The target is an Lcl C-terminal domain-containing protein from Burkholderiales.

Target sequence: MFTSNSLVLACAAFTCLPALSAQQCEGPLKRNAADFSALGDGSQVFDKSNNLIWMRCIEDQTWNGSTCVARDPDAVNPGPRVTYQQAKALAAEKSTIDERWRIPTRKELLTLREPNCYNPSQNLTVFPTKPAWSSDGAFWSSTPEAKGVSVVSAIGTSDAWATTDEASTNHVRLVRTPPPPQKK

Starting minibinder sequence: MTEIEKELLEKIKELIEEGKKNFTPKFNFMARKINREAKKNGFPEIQKLLKKKYKKFMKKRGKDAILDD

The two are predicted to dock like this:
């Protein structure tokens, strides 16, 4: 008796998510995870070749041991974009006597760039947060320009551009310089 | 003119065509690659031409843009 069935066409015709959000790479990664050493609980990473310590997560995310998570676990955005003055306040608030956090320069931010990739142009294993498309994934730098400061794009529709505090809000990734080695 | 110079100038023509598209993270990626290769091979006049085209394109998009070495 009976019938049956069916061919299930799994419909995988739609298994391809829009690849619009996928990173595009041409060639091998140049800024690999091996270039960075995790410090402490992994929330900070040391780039030995540039002598810089980076927060692994953008502000206002936190490291959970394996990735960056938003303060609100139901949030759909990668994290807040803030004014430049708010970014300075975040750096000051996070600083301690032993760890002096600051807004990176443009050149420092560009050392995180993965030169063979765009959308974003960063290593997503070391820095897992993909920046928001709506902001071009821009990050504040402290580098002065004729009008305001420069920002750096992680999405890659441009490299960098000048903007002012009142003209935009952007993401923040804090950086610090390690103290020099002590000599006896 | 060397063959590498001719290739880079041809890549700048390709870049201009890419810049006519609506969304161009690929445009900026191509510009970075041309600039790196021109710098690596010691062609500052190619870098100058590229940066001129890049700034003109980005100005049309409302950005005071910087193509960094």
């Amino acid at each position: 008796m009976f019938t049956s069935n069916s061919l299930v066409l799994a419909c995988a015709a739609f298994t391809c998510l829009p690849a619009l959000s996928a990173q595009q790479c041409e060639g091998p990664l140049k800024r690999n995870a091996a270039d960075f050493s995790a410090l402490g609980d992994g929330s900070q990473v040391f780039d030995k070749s540039n002598n810089l310590i980076w927060m692994r997560c953008i502000e206002d995310q936190t490291w959970n041991g394996s990735t960056c998570v938003a303060r609100d676990p139901d949030a759909v955005n990668p994290g807040p974009r803030v004014t430049y003055q708010q970014a300075k306040a975040l750096a000051a608030e996070k600083s301690t006597i032993d760890e002096r956090w600051r807004i990176p320069t443009r050149k420092e931010l560009l050392t995180l760039r993965e030169p063979n990739c765009y959308n974003p142009s960063q290593n997503l294993t070391v820095f897992p947060t993909k920046p928001a498309w709506s902001s071009d994934g821009a990050f504040w730098s402290s580098t002065p320009e004729a009008k305001g400061v420069s920002v750096v794009s992680a999405i890659g529709t441009s490299d960098a551009w000048a903007t002012t505090d009142e003209a935009s809000t952007n993401h923040v990734r804090l950086v610090r310089t390690p103290p020099p080695p002590q000599k006896k | 003119m060397t063959e590498i110079e001719k290739e880079l100038l041809e890549k700048i023509k390709e870049l201009i065509e890419e810049g006519k598209k609506n969304f161009t993270p690929k445009f900026n990626f191509m510009a970075r690659k041309i600039n790196r290769e021109a710098k690596k091979n010691g062609f500052p006049e190619i870098q100058k031409l590229l940066k001129k085209k890049y700034k003109k394109f980005m100005k049309k998009r409302g950005k005071d843009a910087i193509l960094d070495d």

Every structure and outcome here is predicted by computation, not measured.

The first mutant puts proline in place of Phe29, and computed binding goes down sharply. In the parent sequence, the best design so far, this helix 2 phenylalanine lies against the target's Glu26, Asn116, Cys117 and Tyr118. The mutant cannot be placed reliably on the target, plausibly because proline both removes the aromatic ring and disturbs the helix.

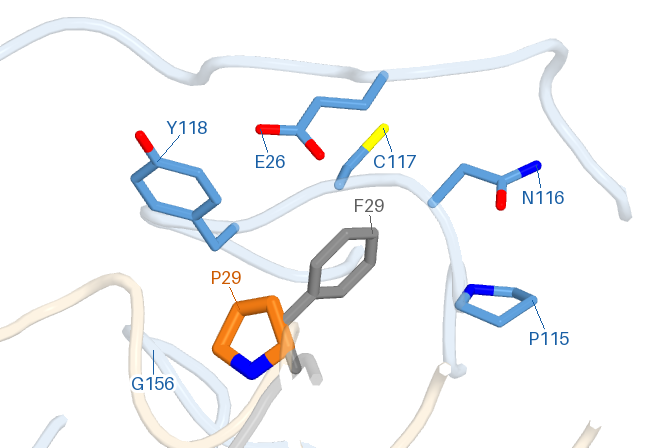
Proline (orange) in place of Phe29 (gray), with target residues including Glu26, Asn116 and Tyr118 in blue. Only one of the repeated predictions is pictured each time, with dashes for its possible hydrogen bonds; some don't hold up in repeat predictions, and the text doesn't count them.

With tryptophan in place of Lys26, tyrosine in place of Asn28 and threonine in place of Lys63, the binder underperforms in silico. In helix 2, Lys26 meets target Tyr118, and Asn28 fits against target residues Gly156 to Ser158. Lys63, in a loop, pairs with target Asp136. No dependable complex emerges, so added bulk and the missing charge both remain suspects.

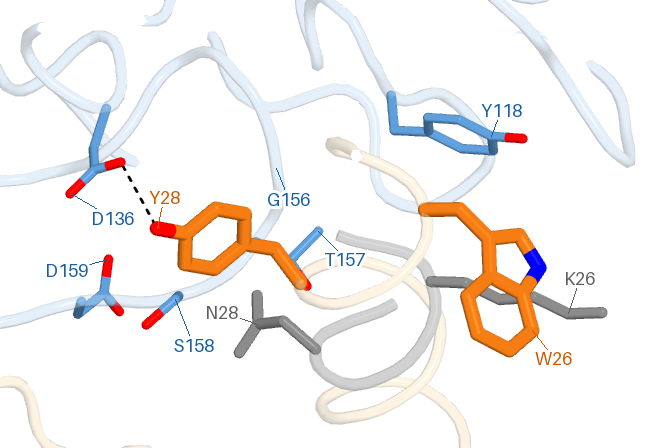
Tyrosine in place of Asn28 and tryptophan in place of Lys26, with target Tyr118 and Thr157.

Alanine in place of Pro25, phenylalanine in place of Lys33 and arginine in place of Asp68 lower computed binding. The parent's Pro25, in a loop, touches target Tyr118, Trp133 and Thr157, while its Lys33 and Asp68 form salt bridges with target Glu26 and Arg106, respectively. Neither replacement can make those bridges, a possible cost, although the mutant's placement is uncertain.

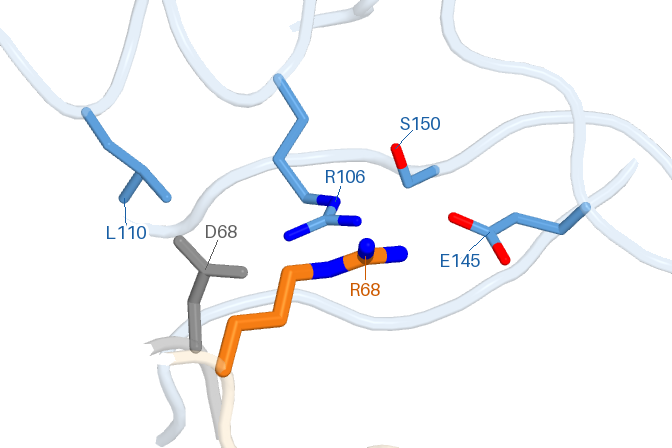
Arginine in place of Asp68, overlaid on the parent's pose, with target Arg106 and Leu110.

Next come glutamate in place of Lys63, asparagine in place of Ala65 and aspartate in place of Ile66, and computed binding goes down. In the parent's C-terminal loop, Lys63 pairs with target Asp136, Ala65 grazes target Ala160 and Trp161, and Ile66 rests on Ala160. The new contacts are unresolved, but added negative charge may be unwelcome near the target's acidic residues.

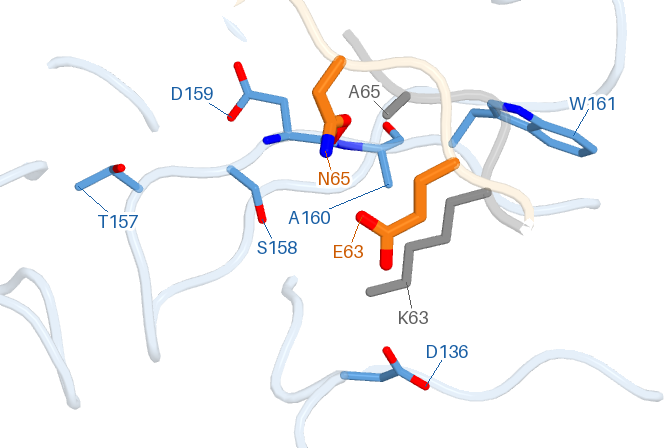
Glutamate in place of Lys63 and asparagine in place of Ala65, with target Asp136, Ala160 and Trp161.

A mutant with serine in place of Asn28, tyrosine in place of Arg32 and lysine in place of Ile66 outperforms the parent sequence in silico. Ser28 hydrogen-bonds to target Asp159. Tyr32, in helix 2, gives up arginine's salt bridge to that aspartate but rests against target Arg113, Pro115, Thr157 and Ser158, possibly relieving repulsion between the two arginines. Lys66 keeps a backbone hydrogen bond to target Ala160 and pairs with target Glu145, though close to the target's positive Arg106. All three substitutions carry forward, their separate contributions unknown.

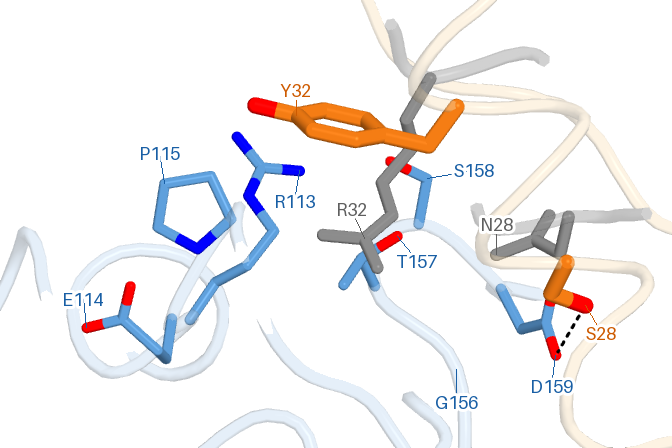
Tyrosine in place of Arg32 and serine in place of Asn28, with target Arg113, Thr157 and Asp159.

Arginine in place of Phe29, asparagine in place of Arg61 and leucine in place of Lys66 send computed binding far down. They remove the ring beside target Tyr118 and two salt bridges, from Arg61 in helix 3 to target Asp136 and from Lys66 to target Glu145. With no trustworthy complex the cause stays open, though the result echoes the earlier loss of Phe29.

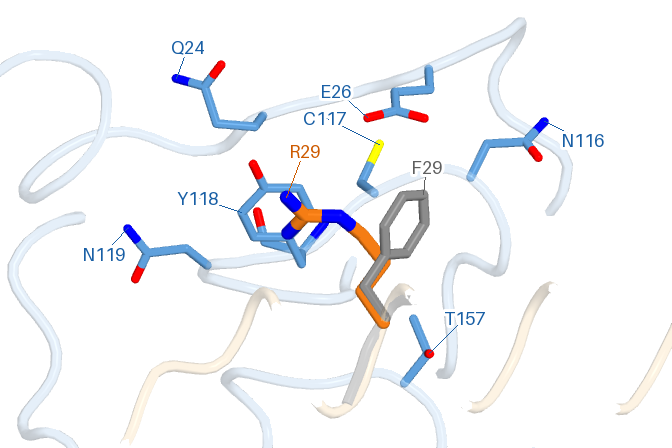
Arginine in place of Phe29, overlaid on the parent's pose, with target Glu26, Asn116 and Tyr118.

With tyrosine in place of Phe23, leucine in place of Phe29 and phenylalanine in place of Tyr32, the binder underperforms heavily in silico. The parent's Phe23, in a loop, touches target Leu20. Two substitutions only add or remove a hydroxyl, while leucine keeps position 29 hydrophobic but lacks a flat ring. The target surface around Tyr118 may need that shape, but the mutant's position is unresolved and any of the three could be responsible.

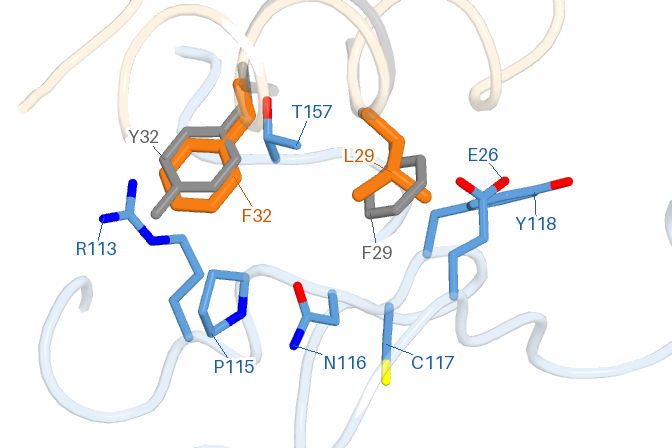
Leucine in place of Phe29 and phenylalanine in place of Tyr32, with target Arg113, Pro115 and Tyr118.

Isoleucine in place of Lys66 restores the starting residue, and computed binding goes up. The salt bridge to target Glu145 disappears, but Ile66 keeps the backbone hydrogen bond and nestles among target Arg106, Glu145, Ser150 and strand residues Ala160 to Ala162. A branched, neutral side chain seems to fit here better than a positive charge beside Arg106. This becomes the parent sequence, differing from the start only by Ser28 and Tyr32.

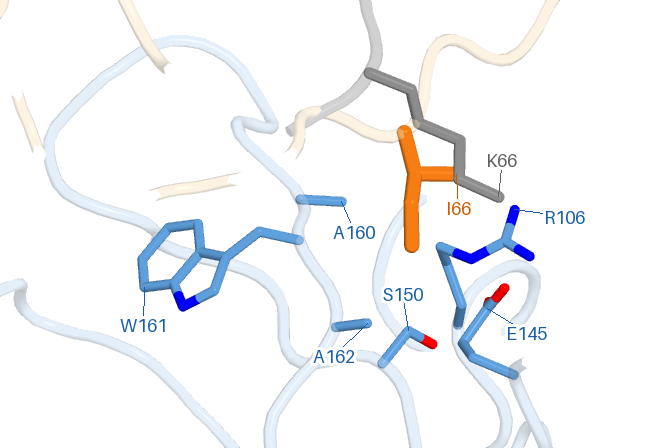
Isoleucine in place of Lys66, with target Arg106, Glu145, Ala160 and Trp161.

A mutant with glutamate in place of Lys20 and arginine in place of Tyr32 underperforms in silico. Position 20, in helix 1, has no lasting target contact with either residue. Arg32 loses tyrosine's packing against target Arg113, Pro115 and Thr157 and puts a like charge near Arg113. That seems the likelier cost, even though the binder's Asp68 gains a salt bridge to Arg113.

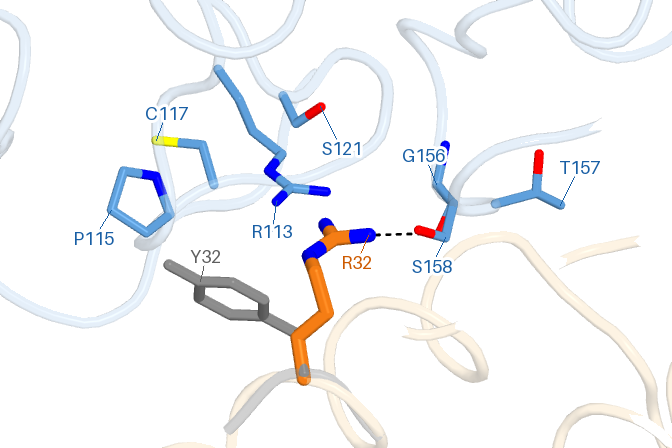
Arginine in place of Tyr32, with target Arg113, Pro115 and Thr157.

With glutamine in place of Pro25, computed binding drops steeply. Proline sits against target Tyr118, Asn119, Trp133 and Ile155. Glutamine hydrogen-bonds to the Trp133 backbone but packs only against Ile155, and the binder's Phe23 and Met58 lose contact with target Trp133 and Trp161, respectively. In this background, the new hydrogen bond apparently does not repay the lost packing.

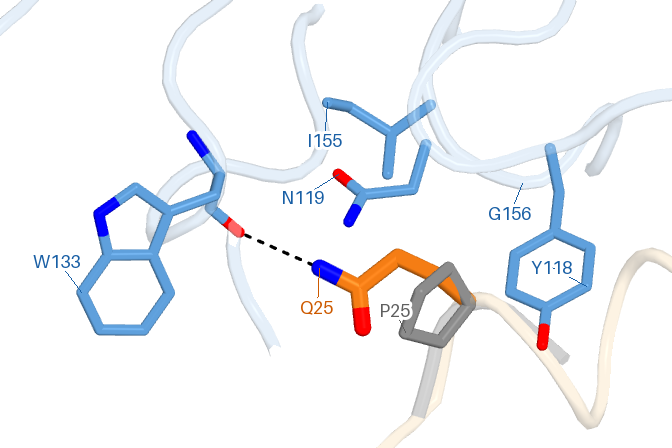
Glutamine in place of Pro25, with target Tyr118, Trp133 and Ile155.

Lysine in place of Glu14 lowers computed binding. Neither residue makes steady contact with the target from this helix 1 site. Elsewhere, Ser28 loses its hydrogen bond to target Asp159, and Met58 and Ile66 part from target Trp161 and Arg106, respectively. The contacts do not explain how the charge reversal causes this.

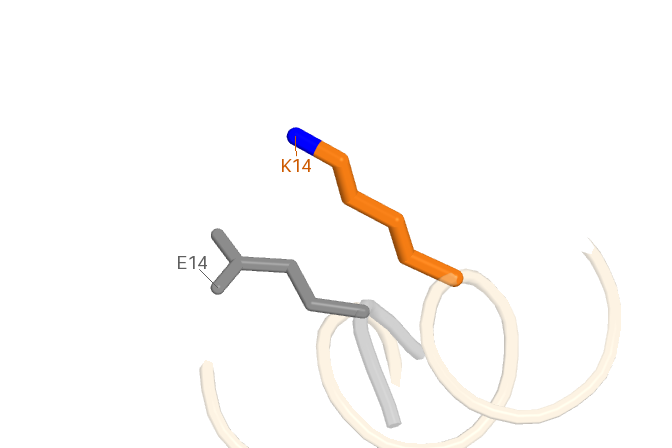
Lysine in place of Glu14, with no target residue near enough to draw.

Combining glutamine in place of Pro25, arginine in place of Tyr32 and glutamate in place of Lys48 gives a mutant that greatly underperforms in silico. Of proline's target partners, Gln25 retains only Ile155. Arg32 touches target Thr157 and the like-charged Arg113, while position 48, in helix 3, stays off the interface. A new salt bridge from Lys26 to target Glu26 seems too little to offset the thinner packing.

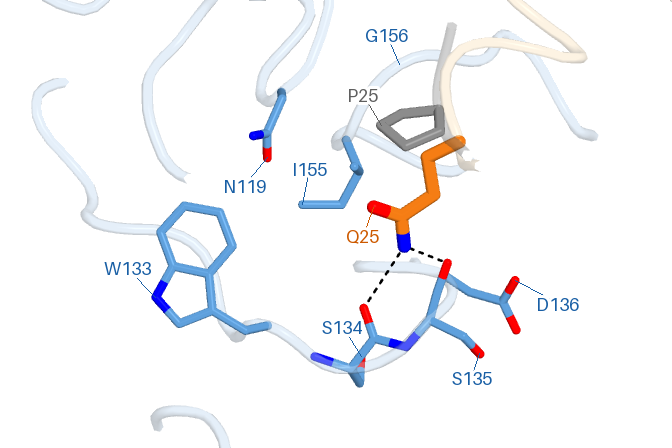
Glutamine in place of Pro25, with target Asn119, Trp133 and Ile155.

Glutamine in place of Pro25 and arginine in place of Tyr32, now with phenylalanine in place of Leu67, leave computed binding about level. Here Gln25 lies against target Tyr118, Trp133 and Gly156. Arg32, still near target Arg113, forms a salt bridge with target Asp159 and hydrogen-bonds to the target backbone at Thr157 and Ser158. These contacts may compensate for those given up. Position 67 has no stable target contact before or after, so its role is unclear. The parent sequence stays.

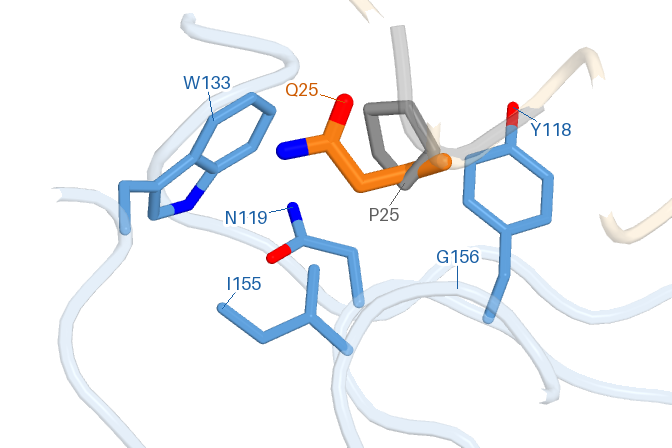
Glutamine in place of Pro25, with target Tyr118, Trp133 and Gly156.

With methionine in place of Asp68, computed binding goes down. The aspartate, near the binder's C-terminus, forms a salt bridge with target Arg106 and touches target Leu110. Methionine lies against target Arg106, Ser158 and Ala160 but offers no charge, and nearby Ile66 loses some packing. The ion pair probably helps hold this loop in place.

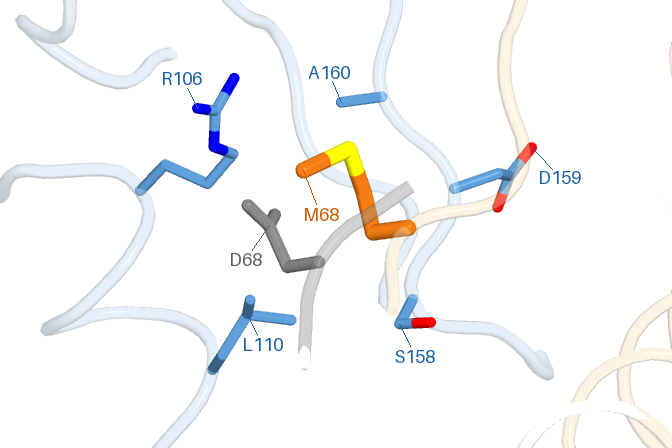
Methionine in place of Asp68, with target Arg106, Leu110 and Ala160.

A mutant carrying glutamate in place of Tyr32, glutamine in place of Lys33 and tyrosine in place of Ile66 underperforms by a wide margin in silico. Glu32 gains a salt bridge to target Arg113 but loses contact with target Pro115, and Gln33 gives up lysine's hydrogen bond to target Asn116. Tyr66 hydrogen-bonds to target Glu145 and touches target Asp159, yet lacks isoleucine's broad packing and backbone bond to target Ala160. Its ring may be too large, though the three effects cannot be separated.

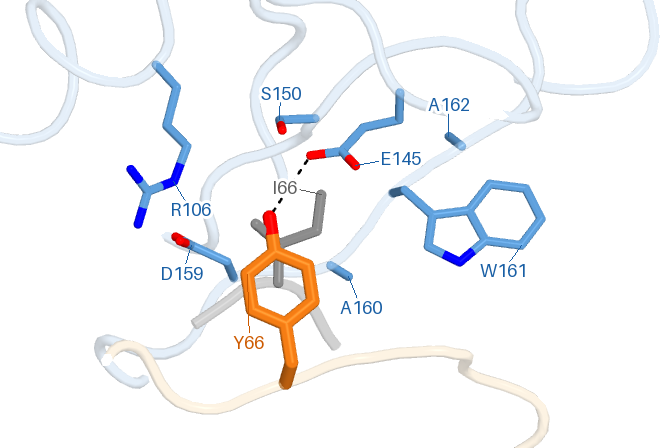
Tyrosine in place of Ile66, with target Glu145, Asp159 and Ala160.

Histidine in place of Asn41 and phenylalanine in place of Leu67 raise computed binding. Neither position, in helix 2 and the C-terminal loop respectively, touches the target consistently before or after. Asp64 gains a backbone hydrogen bond to target Ala162, while Tyr32 loses contact with target Pro115. The loop may sit better along the target strand, but direct contacts do not explain the gain, and neither substitution can be credited alone. Both are kept.

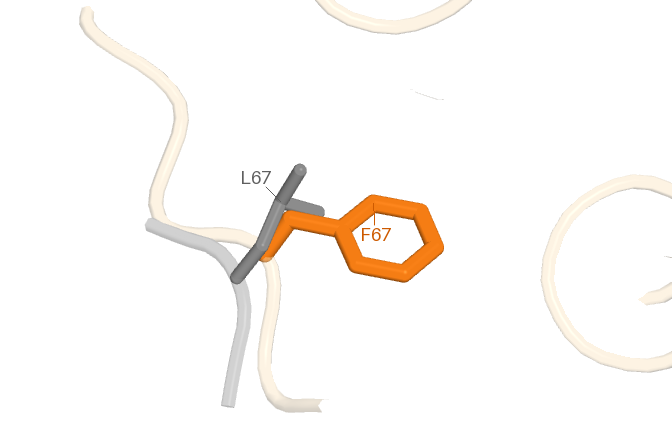
Phenylalanine in place of Leu67, with no target residue near enough to draw.

This last mutant, carrying Ser28, Tyr32, His41 and Phe67, is the best overall. It far outperforms the start in silico, and its interface is predicted with confidence.

Final minibinder sequence: MTEIEKELLEKIKELIEEGKKNFTPKFSFMAYKINREAKKHGFPEIQKLLKKKYKKFMKKRGKDAIFDD

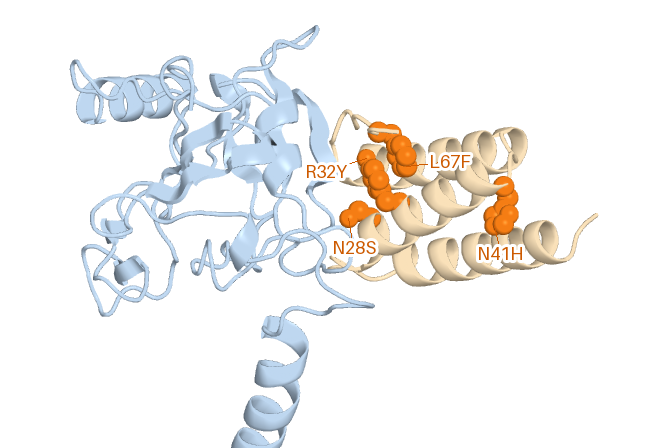
The final complex, with the target pale blue, the binder pale orange and side chains that differ from the start as orange spheres.

The predictions favor a binder that holds this target in two places. Around helix 2, they favor aromatic Phe29 against target Glu26 and Asn116 to Tyr118, and compact Pro25 against target Tyr118 and Ile155. Small, polar Ser28 and neutral, aromatic Tyr32 are favored as a pair near target Thr157 and Asp159, with positive Lys33 facing target Glu26.

In the C-terminal loop, they favor backbone hydrogen bonds from Asp64 and Ile66 to the target strand, a branched hydrophobic side chain at 66 and a negative one at 68 for target Arg106. Positive Lys63 meets target Asp136, and hydrophobic Met58, from helix 3, rests on target Trp161. His41 and Phe67 together appear to help indirectly.

The predictions argue against lysine at 66, losing the charge at 68 and reversing it at 14. Every mutant lacking Phe29 fares far worse, although only proline is tried there alone. Glutamine at 25 and a return to arginine at 32 are also risky, breaking even only in a mutant that includes Phe67.